User: The target is a cupin domain-containing protein from Bacteroidota: MPLARFLTFLILLVIQHKSFFAQIQHSAEIPFDSKKNIDVVSLFEDSLCSSFAIQIKTNVLPHKHAQHSEHVYVVSGFGEMVLGTDTFKIASGDLIFIPKNTVHAVKSIGASVLKVISIQSPRFDGTDRILTKP
The starting minibinder is: QSAEDKKLYKRYLAYPQSGGTTVKEEEARQKHVAKMRELWRKYKETGDPKYKKELDKMLKNPPKQ

This is the structural model for those sequences.
Amino acid sequence: MPLARFLTFLILLVIQHKSFFAQIQHSAEIPFDSKKNIDVVSLFEDSLCSSFAIQIKTNVLPHKHAQHSEHVYVVSGFGEMVLGTDTFKIASGDLIFIPKNTVHAVKSIGASVLKVISIQSPRFDGTDRILTKP
Amino acid sequence: QSAEDKKLYKRYLAYPQSGGTTVKEEEARQKHVAKMRELWRKYKETGDPKYKKELDKMLKNPPKQ
Repeated sequence: MPLARFLTFLILLVIQHKSFFAQIQHSAEIPFDSKKNIDVVSLFEDSLCSSFAIQIKTNVLPHKHAQHSEHVYVVSGFGEMVLGTDTFKIASGDLIFIPKNTVHAVKSIGASVLKVISIQSPRFDGTDRILTKP
Repeated sequence: QSAEDKKLYKRYLAYPQSGGTTVKEEEARQKHVAKMRELWRKYKETGDPKYKKELDKMLKNPPKQ
């Protein structure tokens, strides 16, 4: 193996190795503004997905994402979700899949603060949030 | 500047994702988002710092109901 090809191979391996340890967010350290009714913290992204942490004290109005599917993981708190024609309770440890173009809404239940991780695919570009009528 | 742009971008993305809690609030926020999206687009296309400065100002001054 020529030295130049060996060095090129080593550079590619180093780059690939760094990708294995890209980024971590500890859930207890998410910098929410506890004074807000709804607070959103942008976490991570690539071309395939965007992730957010969301604090919900009250509610999220009915809306949809025409071009994005969404996974919602409940970190803590209690809620009631409308998803398409279904309504169900959600709590810590639950994972919800929201297909693209599907109307959904959520209310926080009781005195709890609902905290979730939202992952949207593909990358969110700041637009795809369409308010819908009840 | 790249680090500053990444922080600004994260704030820009978080704002439209949060939405409002009433229909009136959500509608006002969506108008605010439309203006900010145009400023972000112009900043990315031109590199002109005036668009970045105006975007930052709008993020610090959310719409009144």

Model: All structures and binding effects here are computed, not measured.

User: What does K10W/R37M do to the starting design?

Model: It ranks lower. In helix 1, the binder's Lys10 rests against target Ser42 and hydrogen-bonds to the Leu43 backbone, while its Arg37, in helix 2, touches target Thr127. The variant cannot be placed reliably, so neither mutation can be singled out.

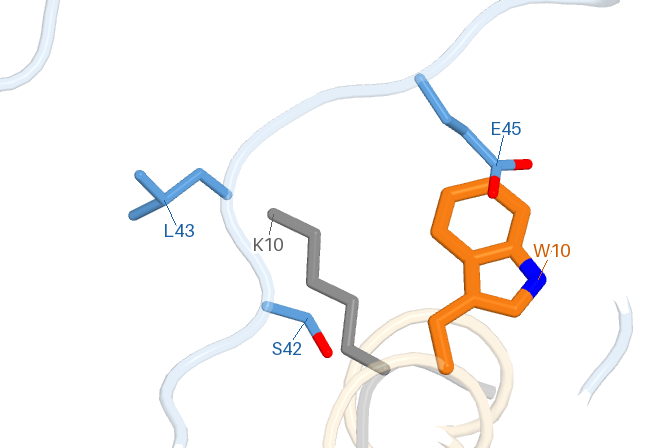
K10W overlaid on the earlier pose near target Ser42, Leu43 and Glu45, with the old side chain gray, the new one orange and target residues blue. These views use one predicted model apiece and draw its polar contacts as dashes; the discussion ignores those that don't recur across predictions.

User: How about Q17Y?

Model: Computed binding goes down. The binder's Gln17, in helix 1, lies against target Val40, Phe52 and Phe124 and hydrogen-bonds to Gln120. An aromatic ring seems reasonable among such neighbors, but this variant has no dependable pose, so contacts cannot explain the loss.

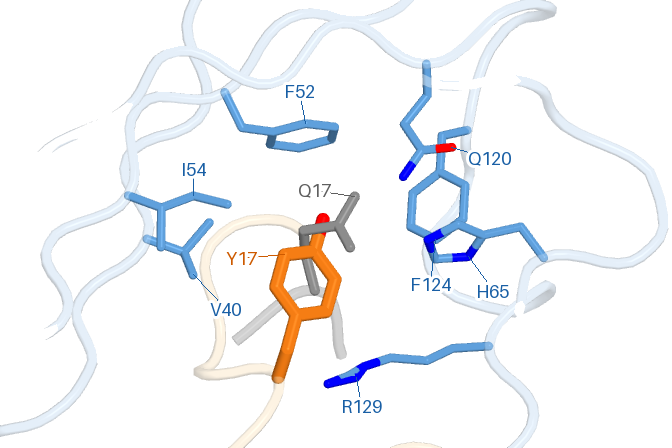
Q17Y near target Val40, Phe52, Ile54, Gln120 and Phe124.

User: And next door, P16D?

Model: It ranks far higher and becomes the template. Like Pro16, the binder's Asp16 meets target Phe124 and Gly126, but it also reaches Thr127 and hydrogen-bonds to its backbone. The binder's Arg37 gains a bond to the target's Asp125 backbone, and its Tyr9 switches from target Glu45 to Asp125. A better grip on this loop probably helps, as may removing a proline from the helix.

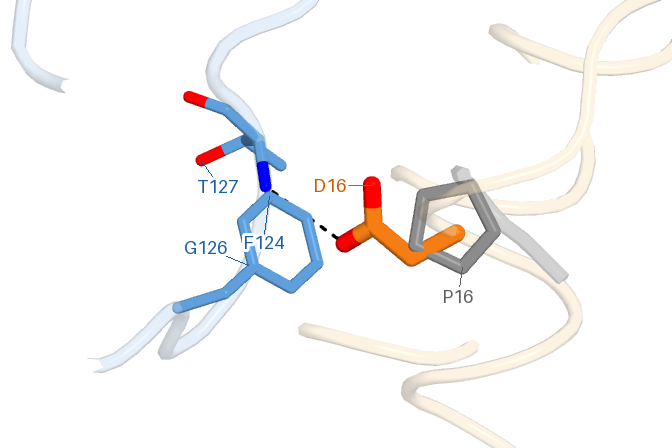
P16D beside target Phe124, Gly126 and Thr127.

User: What happens with E26R?

Model: It is predicted to diminish binding sharply. In helix 2, the binder's Glu26 forms a salt bridge with target Arg129 and leans on Leu131. The variant's pose is uncertain, but arginine would plausibly turn that attraction into repulsion.

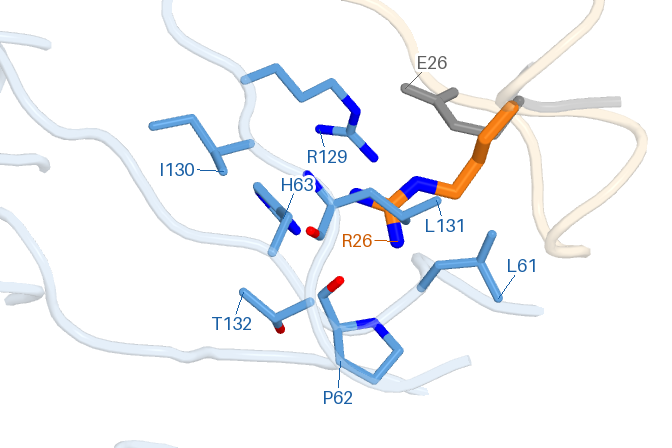
E26R overlaid on the earlier pose near target Leu61, Arg129 and Leu131.

User: What about R37L?

Model: It is far inferior by the score. The binder's Arg37 bonds to the target's Asp125 backbone and covers Gly126 and Thr127, whereas leucine only grazes Thr127. The branched hydrocarbon cannot donate a hydrogen bond and seems too short for this loop.

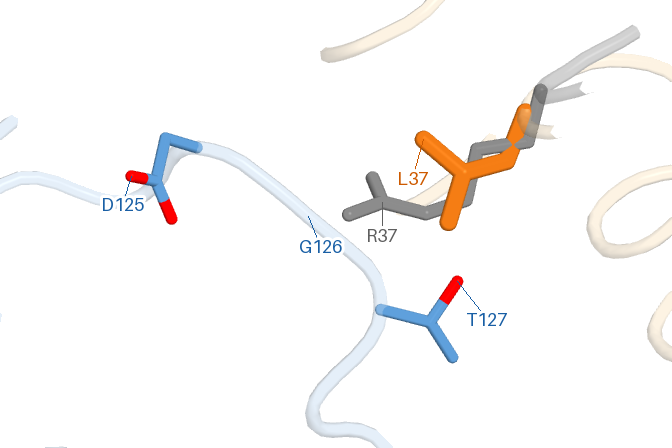
R37L beside target Asp125, Gly126 and Thr127.

User: How does V23L/R37Y fare?

Model: It is expected to be a much weaker binder. The mutations alter the binder's Val23, which touches target Leu131 from helix 2, and again remove Arg37. Losing the arginine may contribute, but without a reliable pose the cause stays open.

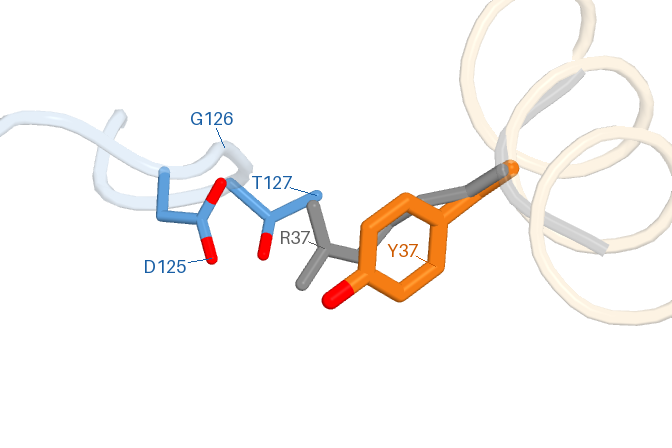
R37Y overlaid on the earlier pose beside target Asp125, Gly126 and Thr127.

User: What does D16T do?

Model: This step ranks lower. The binder's Thr16 keeps only target Gly126, giving up Phe124 and the bond to Thr127, and the bonds from binder Tyr9 and Arg37 to target Asp125 vanish. Threonine's branching near the backbone may suit this helical position poorly.

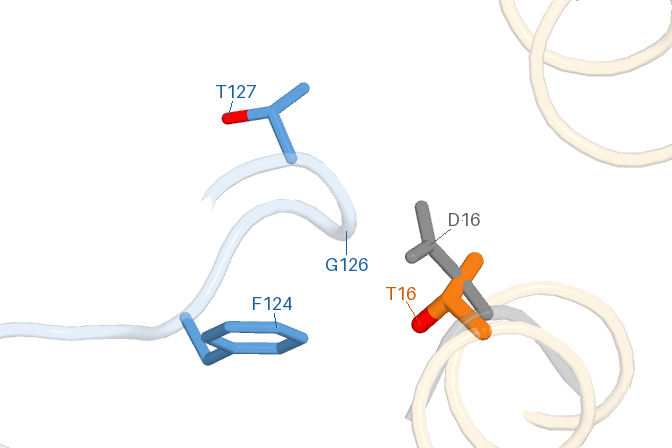
D16T beside target Phe124, Gly126 and Thr127.

User: And S18Q/Q30E?

Model: Computed binding is essentially unchanged, and the template stays. In the binder's loop, Gln18 keeps serine's contact with target Val40 and adds Ile38, including a bond to its backbone. In helix 2, Glu30 loses glutamine's bond to the target's Arg129 backbone and just brushes Leu131. Gain and loss may cancel.

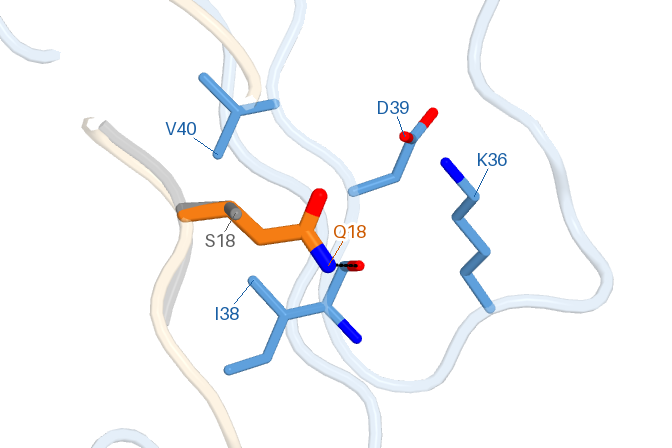
S18Q near target Lys36, Ile38, Asp39 and Val40.

User: What about K10E/L13R?

Model: The pair is inferior by the score. The binder's Glu10 stays on target Ser42 but loses lysine's bond to Leu43. Replacing Leu13, which lies on target Phe124 and Asp125, arginine adds a salt bridge to Glu45 and bonds to Ser50 and the Phe124 backbone. However, binder Tyr9 and Arg37 lose their bonds to target Asp125, which may outweigh those gains.

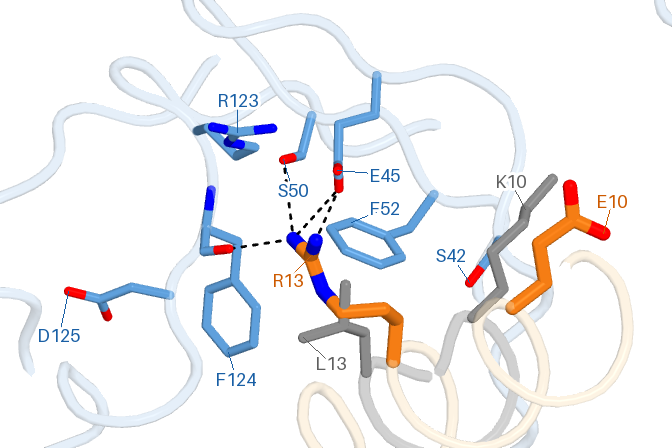
K10E/L13R near target Ser42, Glu45, Ser50, Phe124 and Asp125.

User: What does R37M do on its own?

Model: Computed binding goes down. The binder's Met37 still covers target Gly126 and Thr127 but cannot bond to the Asp125 backbone. Its longer reach may explain why it costs less than leucine, while arginine's polar tip still seems to matter.

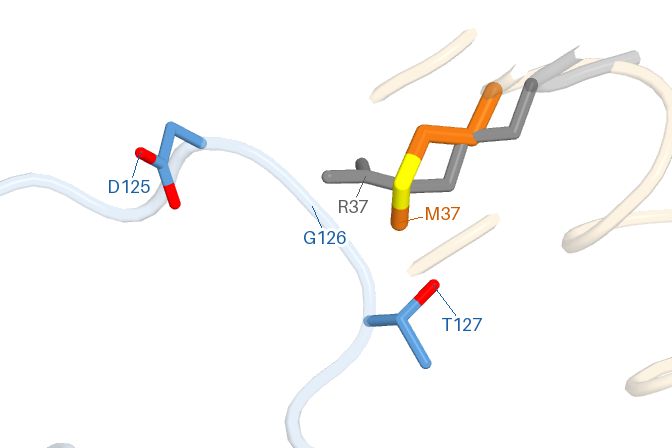
R37M beside target Asp125, Gly126 and Thr127.

User: How does D16A/Q17Y turn out?

Model: It is predicted to boost binding greatly and becomes the template. The binder's Tyr17 keeps glutamine's partners on the target, extends to Ile54, and hydrogen-bonds to Ser118 as well as Gln120. Ala16 gives up the bond to target Thr127 but stays against Phe124 and Gly126. Elsewhere, binder Tyr12 bonds to the target's Asp125 backbone, Arg37 gains a salt bridge with Asp125, and Leu13 reaches Phe52.

Since Q17Y ranks lower beside Pro16, its effect appears to depend on its neighbor. Small, helix-friendly alanine may let the ring settle, but neither mutation earns the credit alone.

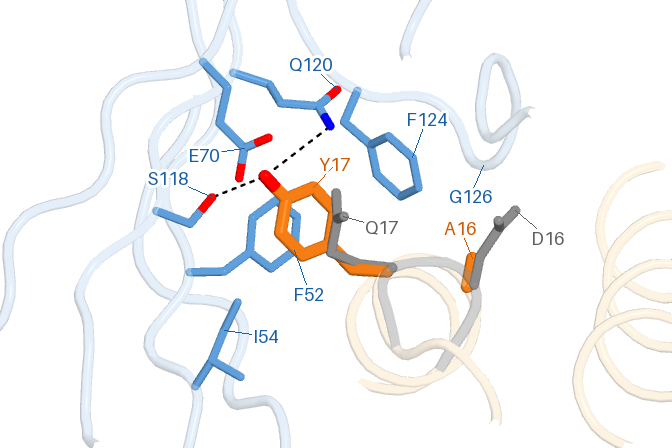
D16A/Q17Y among target Phe52, Ile54, Ser118, Gln120, Phe124 and Gly126.

User: What about Y17L/R37Q?

Model: It ranks lower. The binder's Leu17 retains target Val40, Phe52 and Phe124 but loses Ile54 and the bonds to Ser118 and Gln120. Its Gln37 touches target Thr127 without holding Asp125. Both sites shed polar contacts, so either could be responsible.

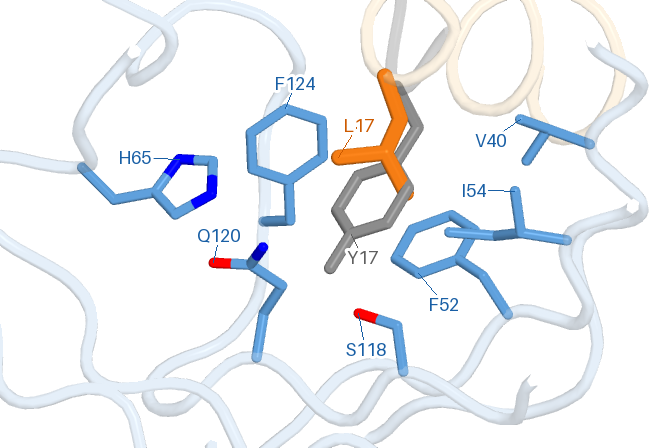
Y17L near target Val40, Phe52, Ile54, Ser118, Gln120 and Phe124.

User: And Y12K/Y17M?

Model: Computed binding drops steeply. In helix 1, the binder's Tyr12 bonds to the target's Asp125 backbone and rests on Gly126, while lysine finds no lasting partner. Met17 occupies much of tyrosine's site but misses target Ile54 and has no hydroxyl for Ser118 and Gln120. Both losses may count.

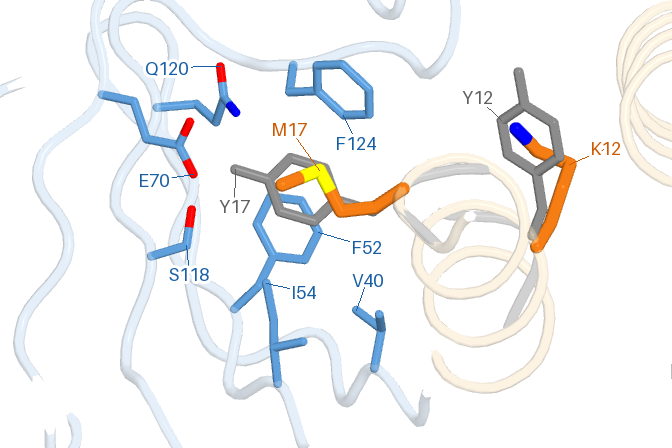
Y12K/Y17M with target Val40, Phe52, Ile54, Ser118, Gln120 and Phe124.

User: What comes of Y12I/A16R?

Model: This variant is far inferior by the score. The binder's Ile12 makes no stable contact. Its Arg16 takes over the bond to the target's Asp125 backbone, but leaves Phe124, as does binder Leu13. This step cannot separate the two mutations.

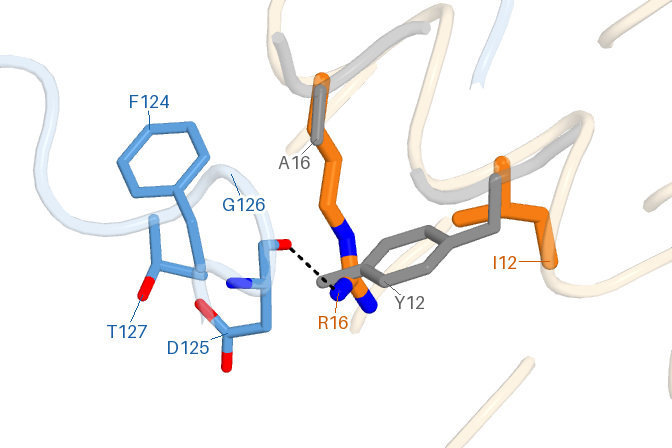
Y12I/A16R beside target Phe124, Asp125, Gly126 and Thr127.

User: How about A14V/Y17W?

Model: It is expected to be a much weaker binder. In helix 1, Val14 adds target Ser42 to alanine's contact with Val40. The binder's Trp17 keeps the hydrophobic partners but loses target Ser118 and Gln120. The larger ring may be a poor substitute for tyrosine's hydroxyl, or valine may crowd the target's strand.

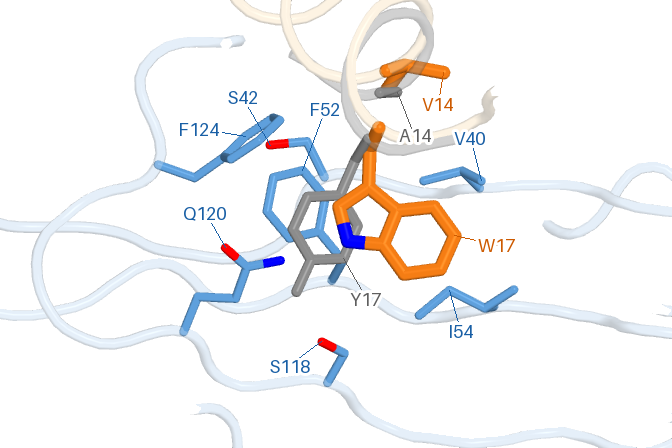
A14V/Y17W near target Val40, Ser42, Phe52, Ser118, Gln120 and Phe124.

User: What does E26S do?

Model: It is predicted to diminish binding. The binder's Ser26 still touches target Leu131 but loses the salt bridge to Arg129. With the steeper fall for arginine on the earlier template, this suggests that negative charge is preferred here and positive charge is especially costly.

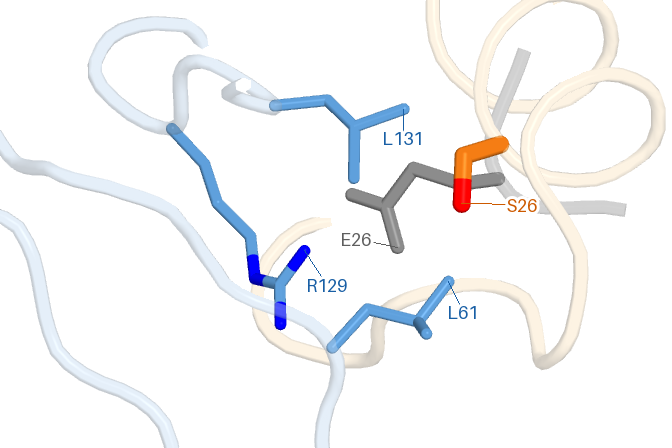
E26S near target Leu61, Arg129 and Leu131.

User: And L13V?

Model: It ranks lower. The binder's Leu13 spans target Phe52, Phe124 and Asp125, whereas valine reaches only Phe52. Binder Arg37 also loses its salt bridge to target Asp125. Hydrophobic character alone seems insufficient without leucine's length.

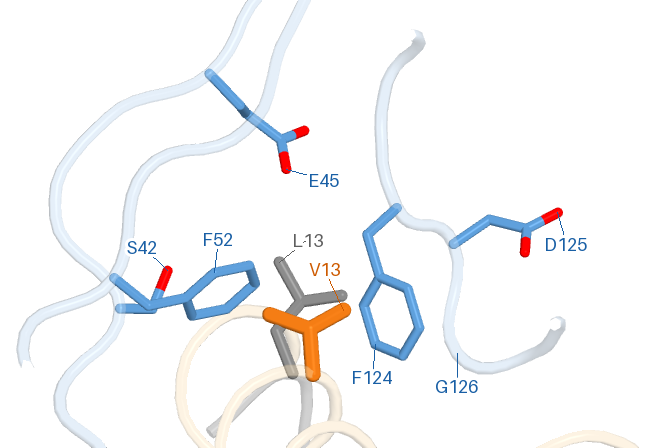
L13V near target Phe52, Phe124 and Asp125.

User: What does A16R do by itself?

Model: Computed binding goes down sharply, so this mutation is costly even without Y12I. The binder's Arg16 bonds to the target's Asp125 backbone, but binder Tyr12 loses that same bond, and positions 13 and 16 lose target Phe124. The long side chain probably displaces its neighbors' contacts.

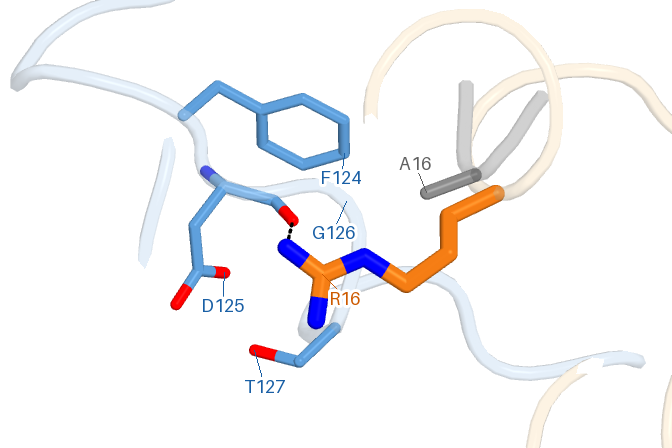
A16R beside target Phe124, Asp125, Gly126 and Thr127.

User: What about Y12D?

Model: It ranks far lower. The binder's Asp12 holds neither of tyrosine's partners, target Asp125 and Gly126, and binder Arg37 loses its salt bridge. Like lysine and isoleucine here, aspartate fails to engage the loop, and its charge may also repel target Asp125.

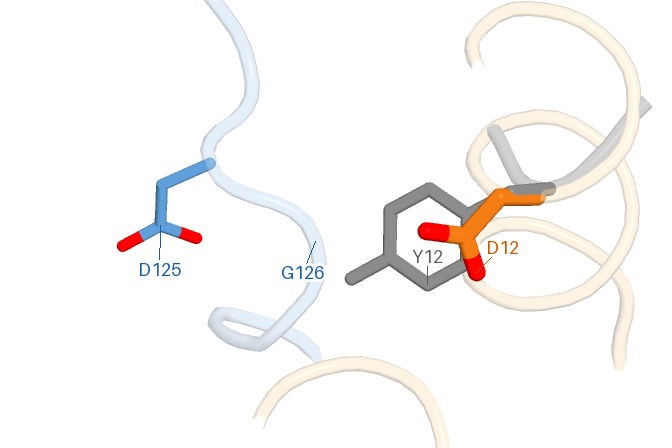
Y12D beside target Asp125 and Gly126.

User: Which design comes out best?

Model: It is the template made by D16A/Q17Y, which differs from the start by P16A/Q17Y. It ranks far higher than the start, and its interface is predicted with confidence.

Its sequence is: QSAEDKKLYKRYLAYAYSGGTTVKEEEARQKHVAKMRELWRKYKETGDPKYKKELDKMLKNPPKQ

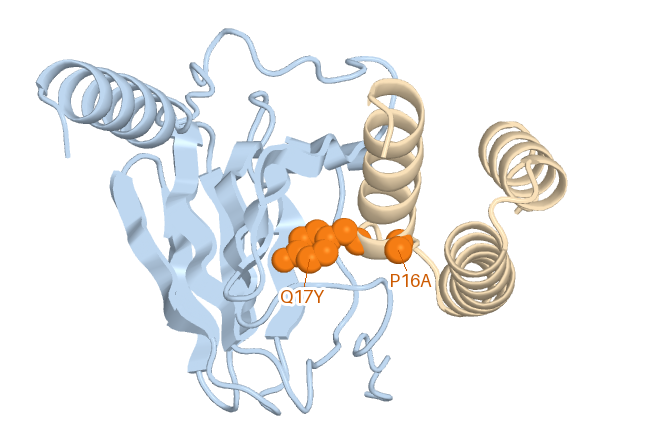
The whole final complex, with the target pale blue, the binder pale orange and side chains that differ from the start as orange spheres.

User: So what does this target want from a binder?

Model: The predictions favor tyrosine at binder position 17, with its ring against target Val40, Phe52, Ile54 and Phe124 and its hydroxyl available to Ser118 and Gln120. Beside it they favor alanine at 16, and at 13 a leucine long enough to bridge the target's phenylalanines.

They also favor a firm hold on the target loop from Phe124 to Arg129. Binder Tyr12 bonds to the Asp125 backbone, Arg37 supplies reach and positive charge for Asp125, and Glu26 pairs with Arg129. Binder Lys10, Ala14 and Val23 add contacts, though none is tested alone.

The predictions argue against arginine at binder positions 16 and 26, proline or threonine at 16, aspartate at 12, valine at 13 and hydrophobic replacements at 37. New polar contacts do not appear to pay when they displace existing ones on the target's loop.